A phenylalanine on one of the target's helices offers its ring to an incoming binder, with an arginine and a glutamate following along the same helix. The target is a polymerase beta nucleotidyltransferase domain-containing protein from Gammaproteobacteria, and the binder is a helical miniprotein of 70 residues.

Target sequence: MIDSIVSLAKVDDSIELVWLYGSRAQGTHHQESDFDLAVAFNDHSLSTFALRTRPECLAMEWAEHLNLPLDKVSIVDINHIPIALAFNVIEYGKLIYNNNPLLFYKEQNRINSMFEHQLIESKRSALYE

Starting binder: VNYLEAFKKVIKGDESITEETLEEALDIYDDVRGAAAAADYDDYSDRRYEYKVIKKPFRKLLKKYLKKNQ

The two are predicted to dock like this:
């Protein structure tokens, strides 16, 4: 199944990176667990509506190609999710497709920096109260 | 906020699916997904449950919209 997902990513020119995360990446899954995927796309010039719906449309398309129930594949855009989730993806997930090694490095640095900043701000807010 | 109740109000079961209706549903869907991701400490089961229940109806709505406007 993961090899089939990688094959789907390879034929889509809009996709640069794919991570597997969640229970399947951590080995705590069962046979009916969802496929939780995060994607780095290469085109950010789409309309806001198109950008927001792209991961969901891709998830439905991939579920169909893989002959899975409509809700079995979950795809998020790594650039449009809460930083806590993005951090979990890069820290505990597995990079299963890499078409852009420089982008992979940049995304790791961006997410680590943003997560560290969020932790610092949370500590400052707690002390200020 | 109860995301499931808010979502049900937006998708009122009519045949007129507009971009504005879908954008309202997207706002709720994005919010509940974020809340479920952040919920490990305070309201873990409620937010994850709401996300799970909303995902499939949301995808059906999006698919219906795209078919109608293609």
């Amino acid at each position: 199944m993961i090899d089939s997902i990688v094959s789907l990513a390879k034929v889509d020119d809009s996709i640069e990176l794919v991570w597997l995360y969640g229970s399947r990446a951590q080995g705590t899954h069962h046979q009916e667990s969802d496929f939780d995927l995060a994607v780095a796309f290469n085109d950010h010039s789409l309309s806001t509506f198109a950008l927001r719906t792209r991961p969901e449309c891709l998830a439905m398309e991939w579920a169909e190609h893989l002959n899975l129930p409509l809700d079995k594949v979950s795809i998020v855009d790594i650039n449009h999710i809460p930083i806590a989730l993005a951090f979990n993806v890069i820290e505990y997930g597995k990079l299963i497709y890499n078409n852009n090694p420089l982008l992979f490095y940049k995304e790791q640095n961006r997410i680590n920096s943003m997560f560290e900043h969020q932790l610092i701000e949370s500590k400052r807010s707690a002390l200020y109260e | 906020v109860n995301y499931l109740e808010a979502f049900k109000k937006v998708i009122k079961g009519d045949e007129s699916i507009t971009e504005e209706t879908l954008e309202e549903a997207l706002d709720i869907y994005d919010d509940v997904r974020g809340a479920a991701a952040a919920a490990d400490y305070d309201d873990y089961s409620d937010r994850r449950y709401e996300y799970k229940v909303i995902k499939k109806p949301f995808r059906k709505l999006l698919k219906k919209y795209l078919k109608k406007n293609q």

Every structure here is modelled, and every effect comes from a computed assessment of the interface, not from a measurement.

At the start, the binder's E19, L22, E23, L26 and Y65 gather around that phenylalanine, the target's F49. The binder's second helix pairs D27 and D30 with the target's R52, and R33 with its E56. From the third helix, R59 also pairs with E56, K55 pairs with the target's D34, and L62 rests on the target's T53, C57 and M60. Each mutant is built on the incumbent, the best design so far, and compared with it. Replacements always refer to the binder.

E19N+L62G is predicted to be strongly deleterious. The model cannot place this mutant on the target with confidence, so there are no new contacts to inspect. Asparagine shortens a side chain that lay against the target's F49, while glycine removes the leucine that covered T53, C57 and M60. Glycine also tends to destabilize helices, which makes it the likelier culprit, though the pair does not separate the two effects.

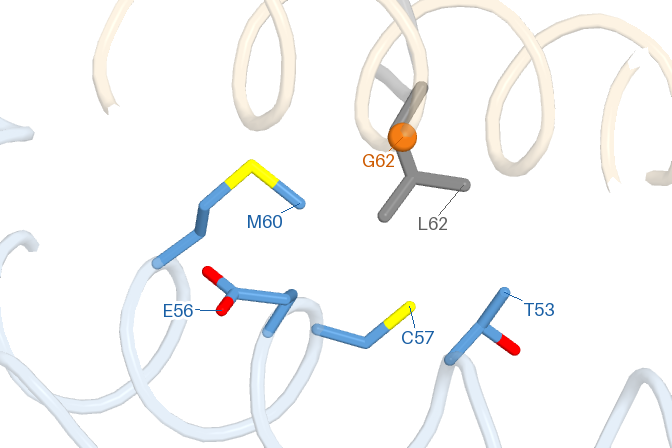
L62G near the target's T53, E56, C57 and M60, with the old side chain in gray, the new residue in orange and target residues in blue. Throughout, dashed lines are the polar contacts of just the one model drawn; only those that persist from model to model count as bonds in the text.

Y29Q+R33V comes out level in the prediction, and the starting design stays. The binder's Y29 packed against and hydrogen-bonded to the target's E56, which glutamine only grazes. R33 paired with E56 and lay on the target's V76, whereas valine just brushes L85. Elsewhere, the binder's R48 gains a salt bridge to the target's D36. Either the lost contacts are worth little or the new one offsets them.

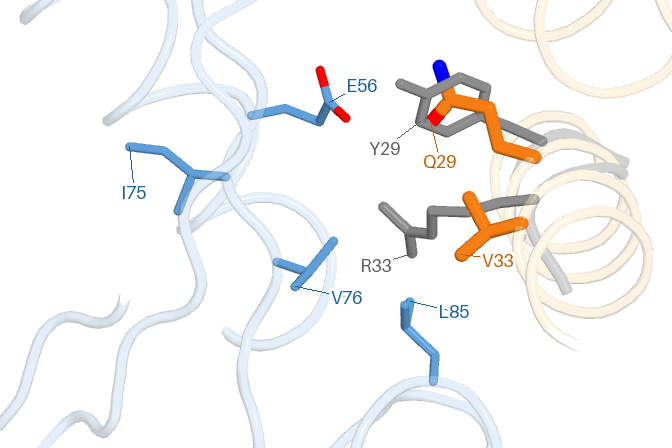
R33V and Y29Q, with the target's E56, I75, V76 and L85.

L26Y+L62H is predicted to be neutral and is not kept. The binder's L26 lay on the target's F49 and R52; tyrosine shifts to R52, T53 and E56 and makes a backbone hydrogen bond with R52. Histidine at 62 covers T53, C57 and M60 just as leucine did, suggesting that a largely uncharged ring can do the same packing job.

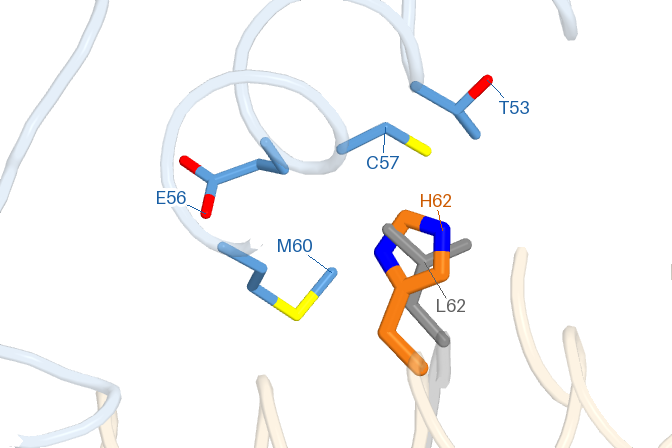
L62H beside the target's T53, E56, C57 and M60.

K56L comes out ahead in the prediction and becomes the incumbent. This third-helix lysine lay against the target's D71 without forming a salt bridge. Leucine keeps that contact and adds the neighbouring L70 in the same loop. Since this is a lone replacement, the gain belongs to it, probably because a branched hydrocarbon suits the target's leucine better than a flexible, charged chain does.

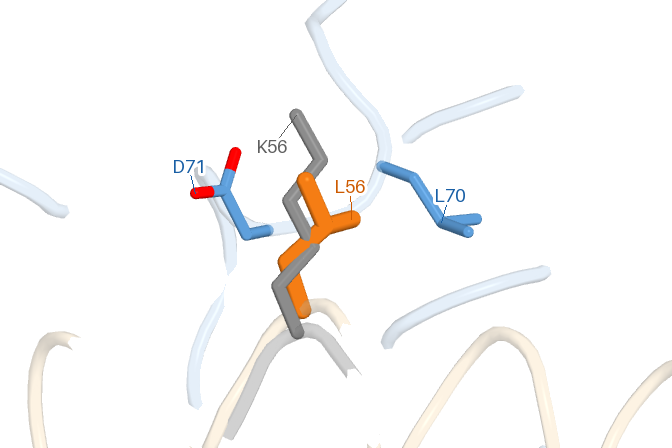
K56L against the target's L70 and D71.

For L56M+L62G the predicted effect is severely harmful. Again no reliable binding arrangement emerges. Methionine replaces the leucine on the target's L70 and D71 but is still hydrophobic, whereas glycine leaves nothing to cover T53, C57 and M60. Both mutants carrying L62G have now lost their placement, which strengthens the case against it without isolating it.

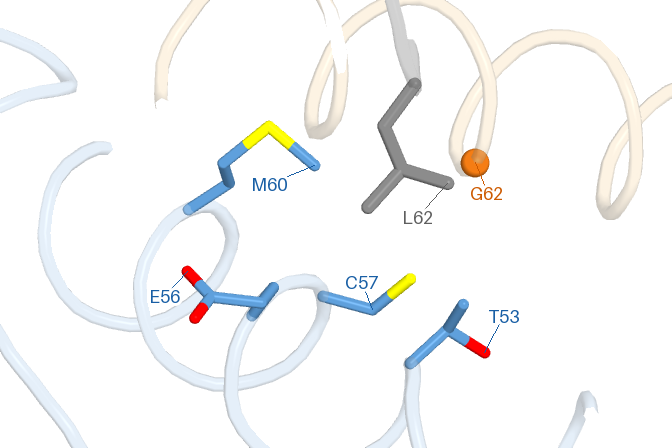
L62G, with the target's T53, E56, C57 and M60.

G34D+A38L is predicted to be beneficial, and both replacements are carried forward. They sit a turn apart, late in the second helix. The binder's G34 hardly reached the target's P82, and aspartate now packs against it. A38 had no consistent partner, while leucine reaches P82, A84 and L85. The gain comes despite losing the salt bridge from the binder's R33 to the target's E56. Covering this nonpolar patch is a plausible cause, and removing a helical glycine may also help.

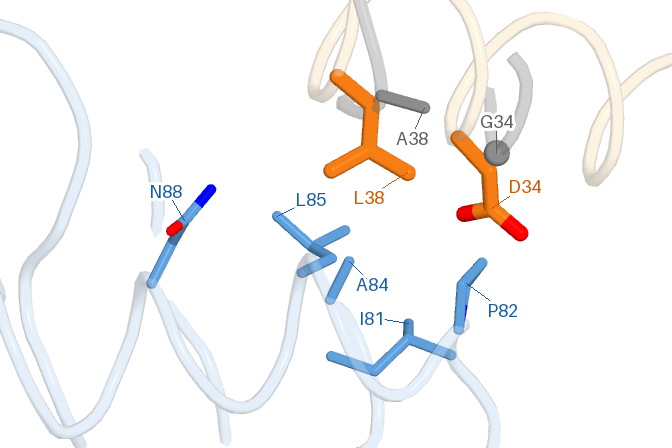
A38L and G34D near the target's I81, P82, A84, L85 and N88.

With L22M+D34S the prediction is essentially unchanged, so the incumbent stays. Methionine takes over the leucine's contact with the target's F49, and serine still rests on P82. The binder's L26 picks up the target's T53, and R33 regains its salt bridge to E56, with no net benefit. The binder's position 34 apparently does not need its negative charge.

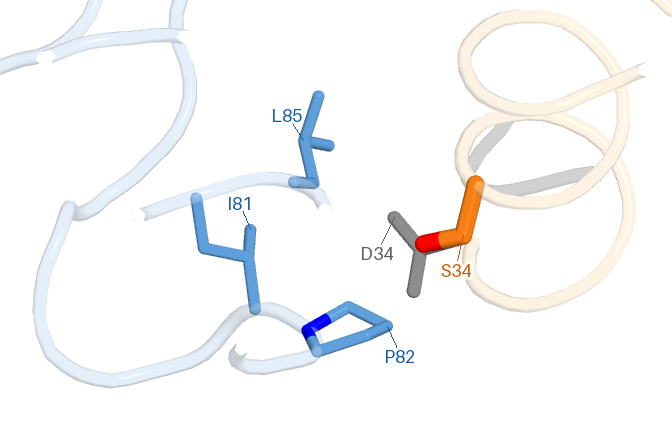
D34S beside the target's I81, P82 and L85.

The prediction puts E23L+Y29L ahead, making it the new incumbent. The binder's E23 lay on the target's F49, and leucine there touches both F49 and R52. At 29, leucine gives up the tyrosine's hydrogen bond and scarcely reaches the target's E56, while the binder's L26 gains T53. Nonpolar packing against the phenylalanine and the arginine's aliphatic stem is an attractive explanation, but Y29L may contribute too.

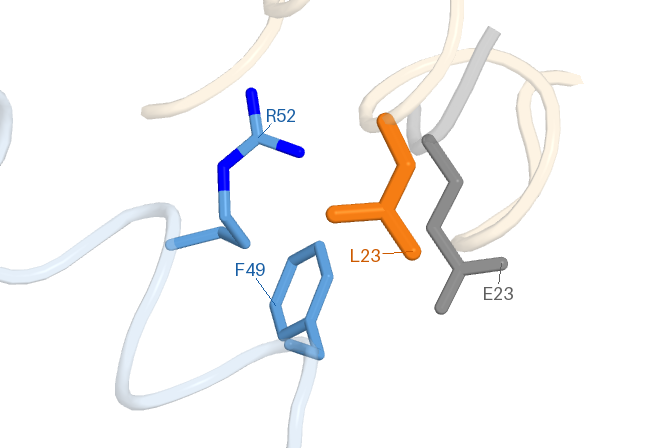
E23L against the target's F49 and R52.

L26Y+L62K falls far behind in the prediction. The leucines lay on the target's R52 and T53, and on T53 and M60, respectively; the mutant has no dependable placement. L26Y was tolerated alongside histidine at 62, albeit in an earlier background, so suspicion falls on the lysine. Burying its charge against threonine and methionine would be costly.

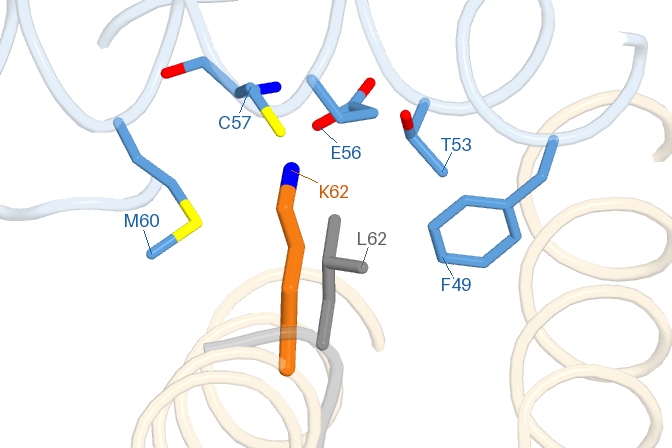
L62K, with the target's F49, T53, E56, C57 and M60.

E20D+R47Y is predicted to be harmless, but brings no gain and is dropped. Neither position, one on the second helix and one on the third, holds a consistent contact with the target before or after. That fits their having little influence on the interface.

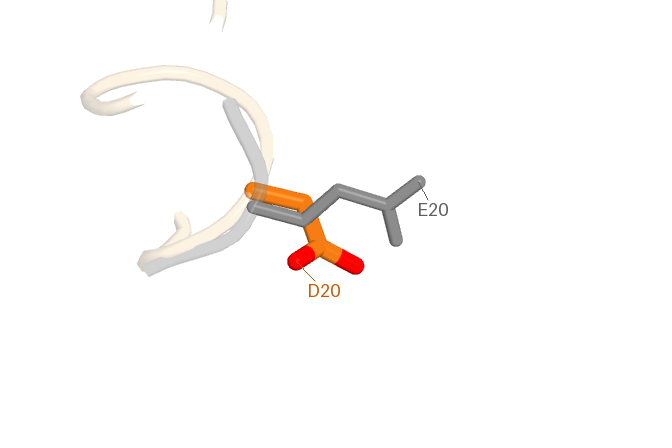
E20D, with no target residue close enough to be drawn.

The predicted effect of R33E+L62E is strongly deleterious. At 33, packing on the target's V76 gives way to a hydrogen bond with S74. Glutamate at 62 still touches M60, but loses T53 and brings its negative charge close to the target's E56. Repulsion is a likely cause, although R33E could share the blame. With the lysine result, this suggests that position 62 accepts neither sign of charge.

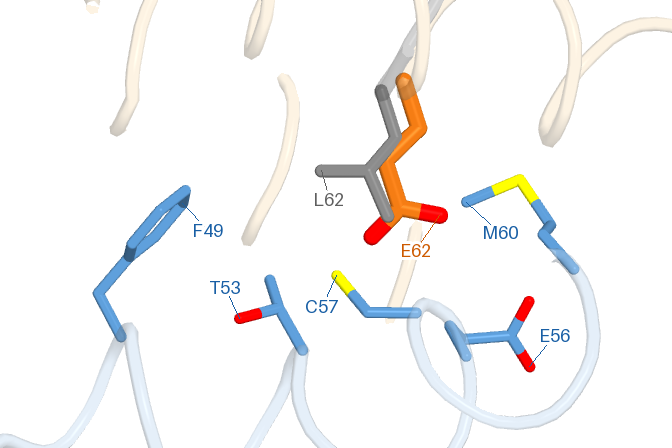
L62E among the target's F49, T53, E56, C57 and M60.

E19M+K55Y comes out well behind in the prediction. Methionine stays on the target's F49, as glutamate did. The binder's K55, however, formed a salt bridge with the target's D34, packed on D71 and hydrogen-bonded to its backbone, and tyrosine trades all that for a hydrogen bond to E56. The disturbance spreads: the binder's L23 and L26 leave R52, gaining T48 and F49 respectively, its D34 picks up L85, and its Y51 loses a hydrogen bond to S74. I read the lysine as an anchor that helps set the binder's position.

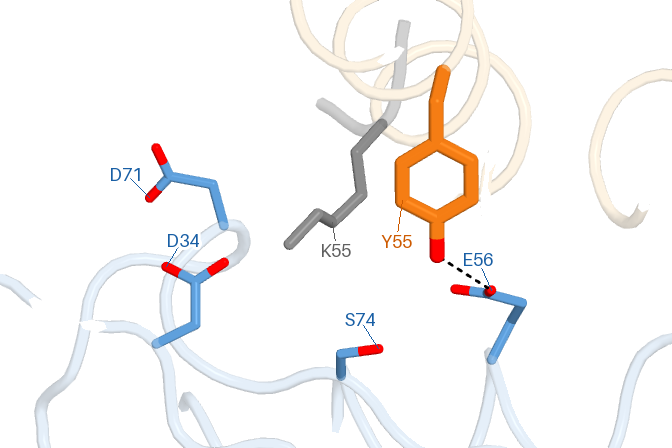
K55Y, with the target's D34, E56, D71 and S74.

L23F+L29R is predicted to be very harmful. Phenylalanine keeps the target's F49 and R52 and adds T48, while arginine turns a glancing contact with E56 into packing and a salt bridge. The binder's L26 loses T53, but its K55, R59 and L66 gain contacts with S74, D71 and F49, respectively. The contacts do not explain so large a loss, a reminder that more of them need not mean a better interface.

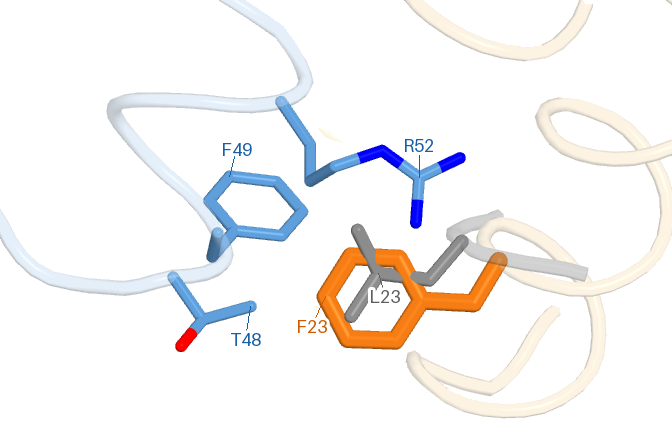
L23F near the target's T48, F49 and R52.

E19R+V32A proves neutral in the prediction and is set aside. Arginine lies on the target's F49 as glutamate did, and position 32 has no regular partner as either valine or alanine. Tolerance of a charge reversal suggests that position 19 contributes mainly through the hydrocarbon part of its side chain.

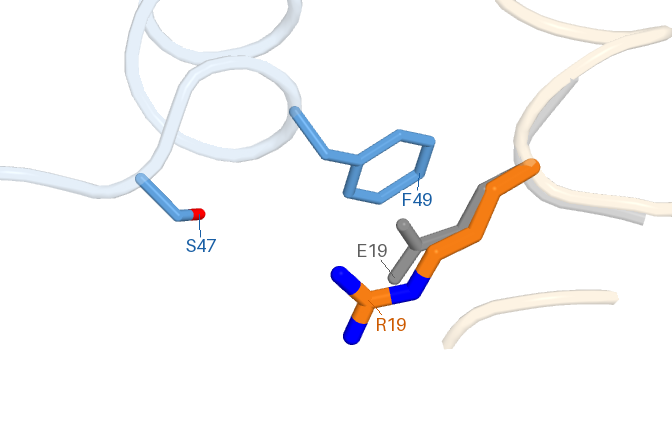
E19R beside the target's S47 and F49.

D30L+R59S is predicted to be deleterious. Leucine loses the aspartate's salt bridge and only skims the target's R52. The binder's R59 paired with E56, packed on M60 and L70, and hydrogen-bonded to the backbone of L70 and V73; serine retains only M60. The binder's K55 also loses its salt bridge and backbone hydrogen bond, and new pairings of its R48 with the target's D34 and D36 do not make up the difference. The arginine looks like the greater loss, though neither replacement is tested alone.

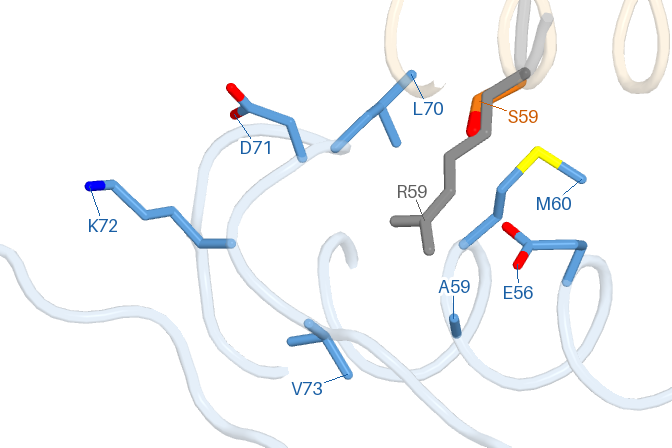
R59S, with the target's E56, A59, M60, L70, D71, K72 and V73.

D27Y+D34N comes out even with the incumbent in the prediction and is not adopted. Tyrosine exchanges a salt bridge with the target's R52 for packing against it, and asparagine keeps the contact with P82. The salt bridge from position 27 seems replaceable, at least while the binder's D30 remains.

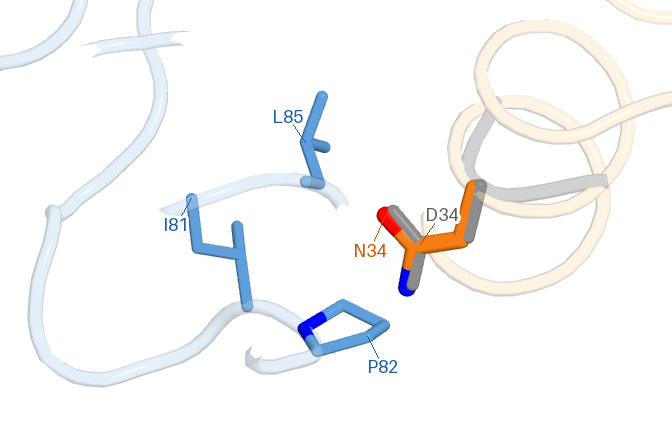
D34N beside the target's I81, P82 and L85.

The best design is therefore E23L+Y29L+G34D+A38L+K56L. It comes out far ahead of the start in the prediction, with a confidently modelled interface.

Final binder: VNYLEAFKKVIKGDESITEETLLEALDILDDVRDAAALADYDDYSDRRYEYKVIKLPFRKLLKKYLKKNQ

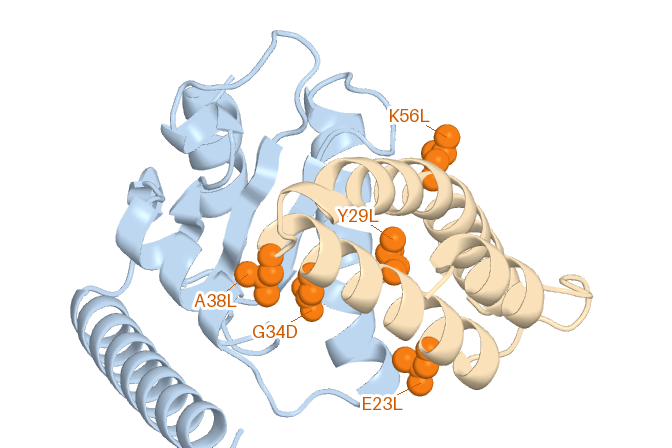
The whole final complex, with the target in pale blue, the binder in pale orange and the side chains that differ from the start as orange spheres.

For this target, the predictions favor nonpolar packing around a few well-placed charges. They favor leucine at binder position 56 against the target's L70, the clearest single result, and leucines at 23 against F49 and R52 and at 38 against A84 and L85, each of which arrived with a partner. Position 62 appears to need a substantial uncharged side chain over T53 and M60, such as leucine or perhaps histidine. The designs that fare best keep the binder's K55 for the target's D34 and D71, R59 for E56 and the nearby backbone, and D30 for R52.

There is more latitude at binder position 34, where aspartate, serine and asparagine all rest on P82, and at 19, 22 and 27. The predictions argue against glycine or a charge at 62, against giving up K55 or R59, and against combining phenylalanine at 23 with arginine at 29, though all of these warnings rest on paired replacements.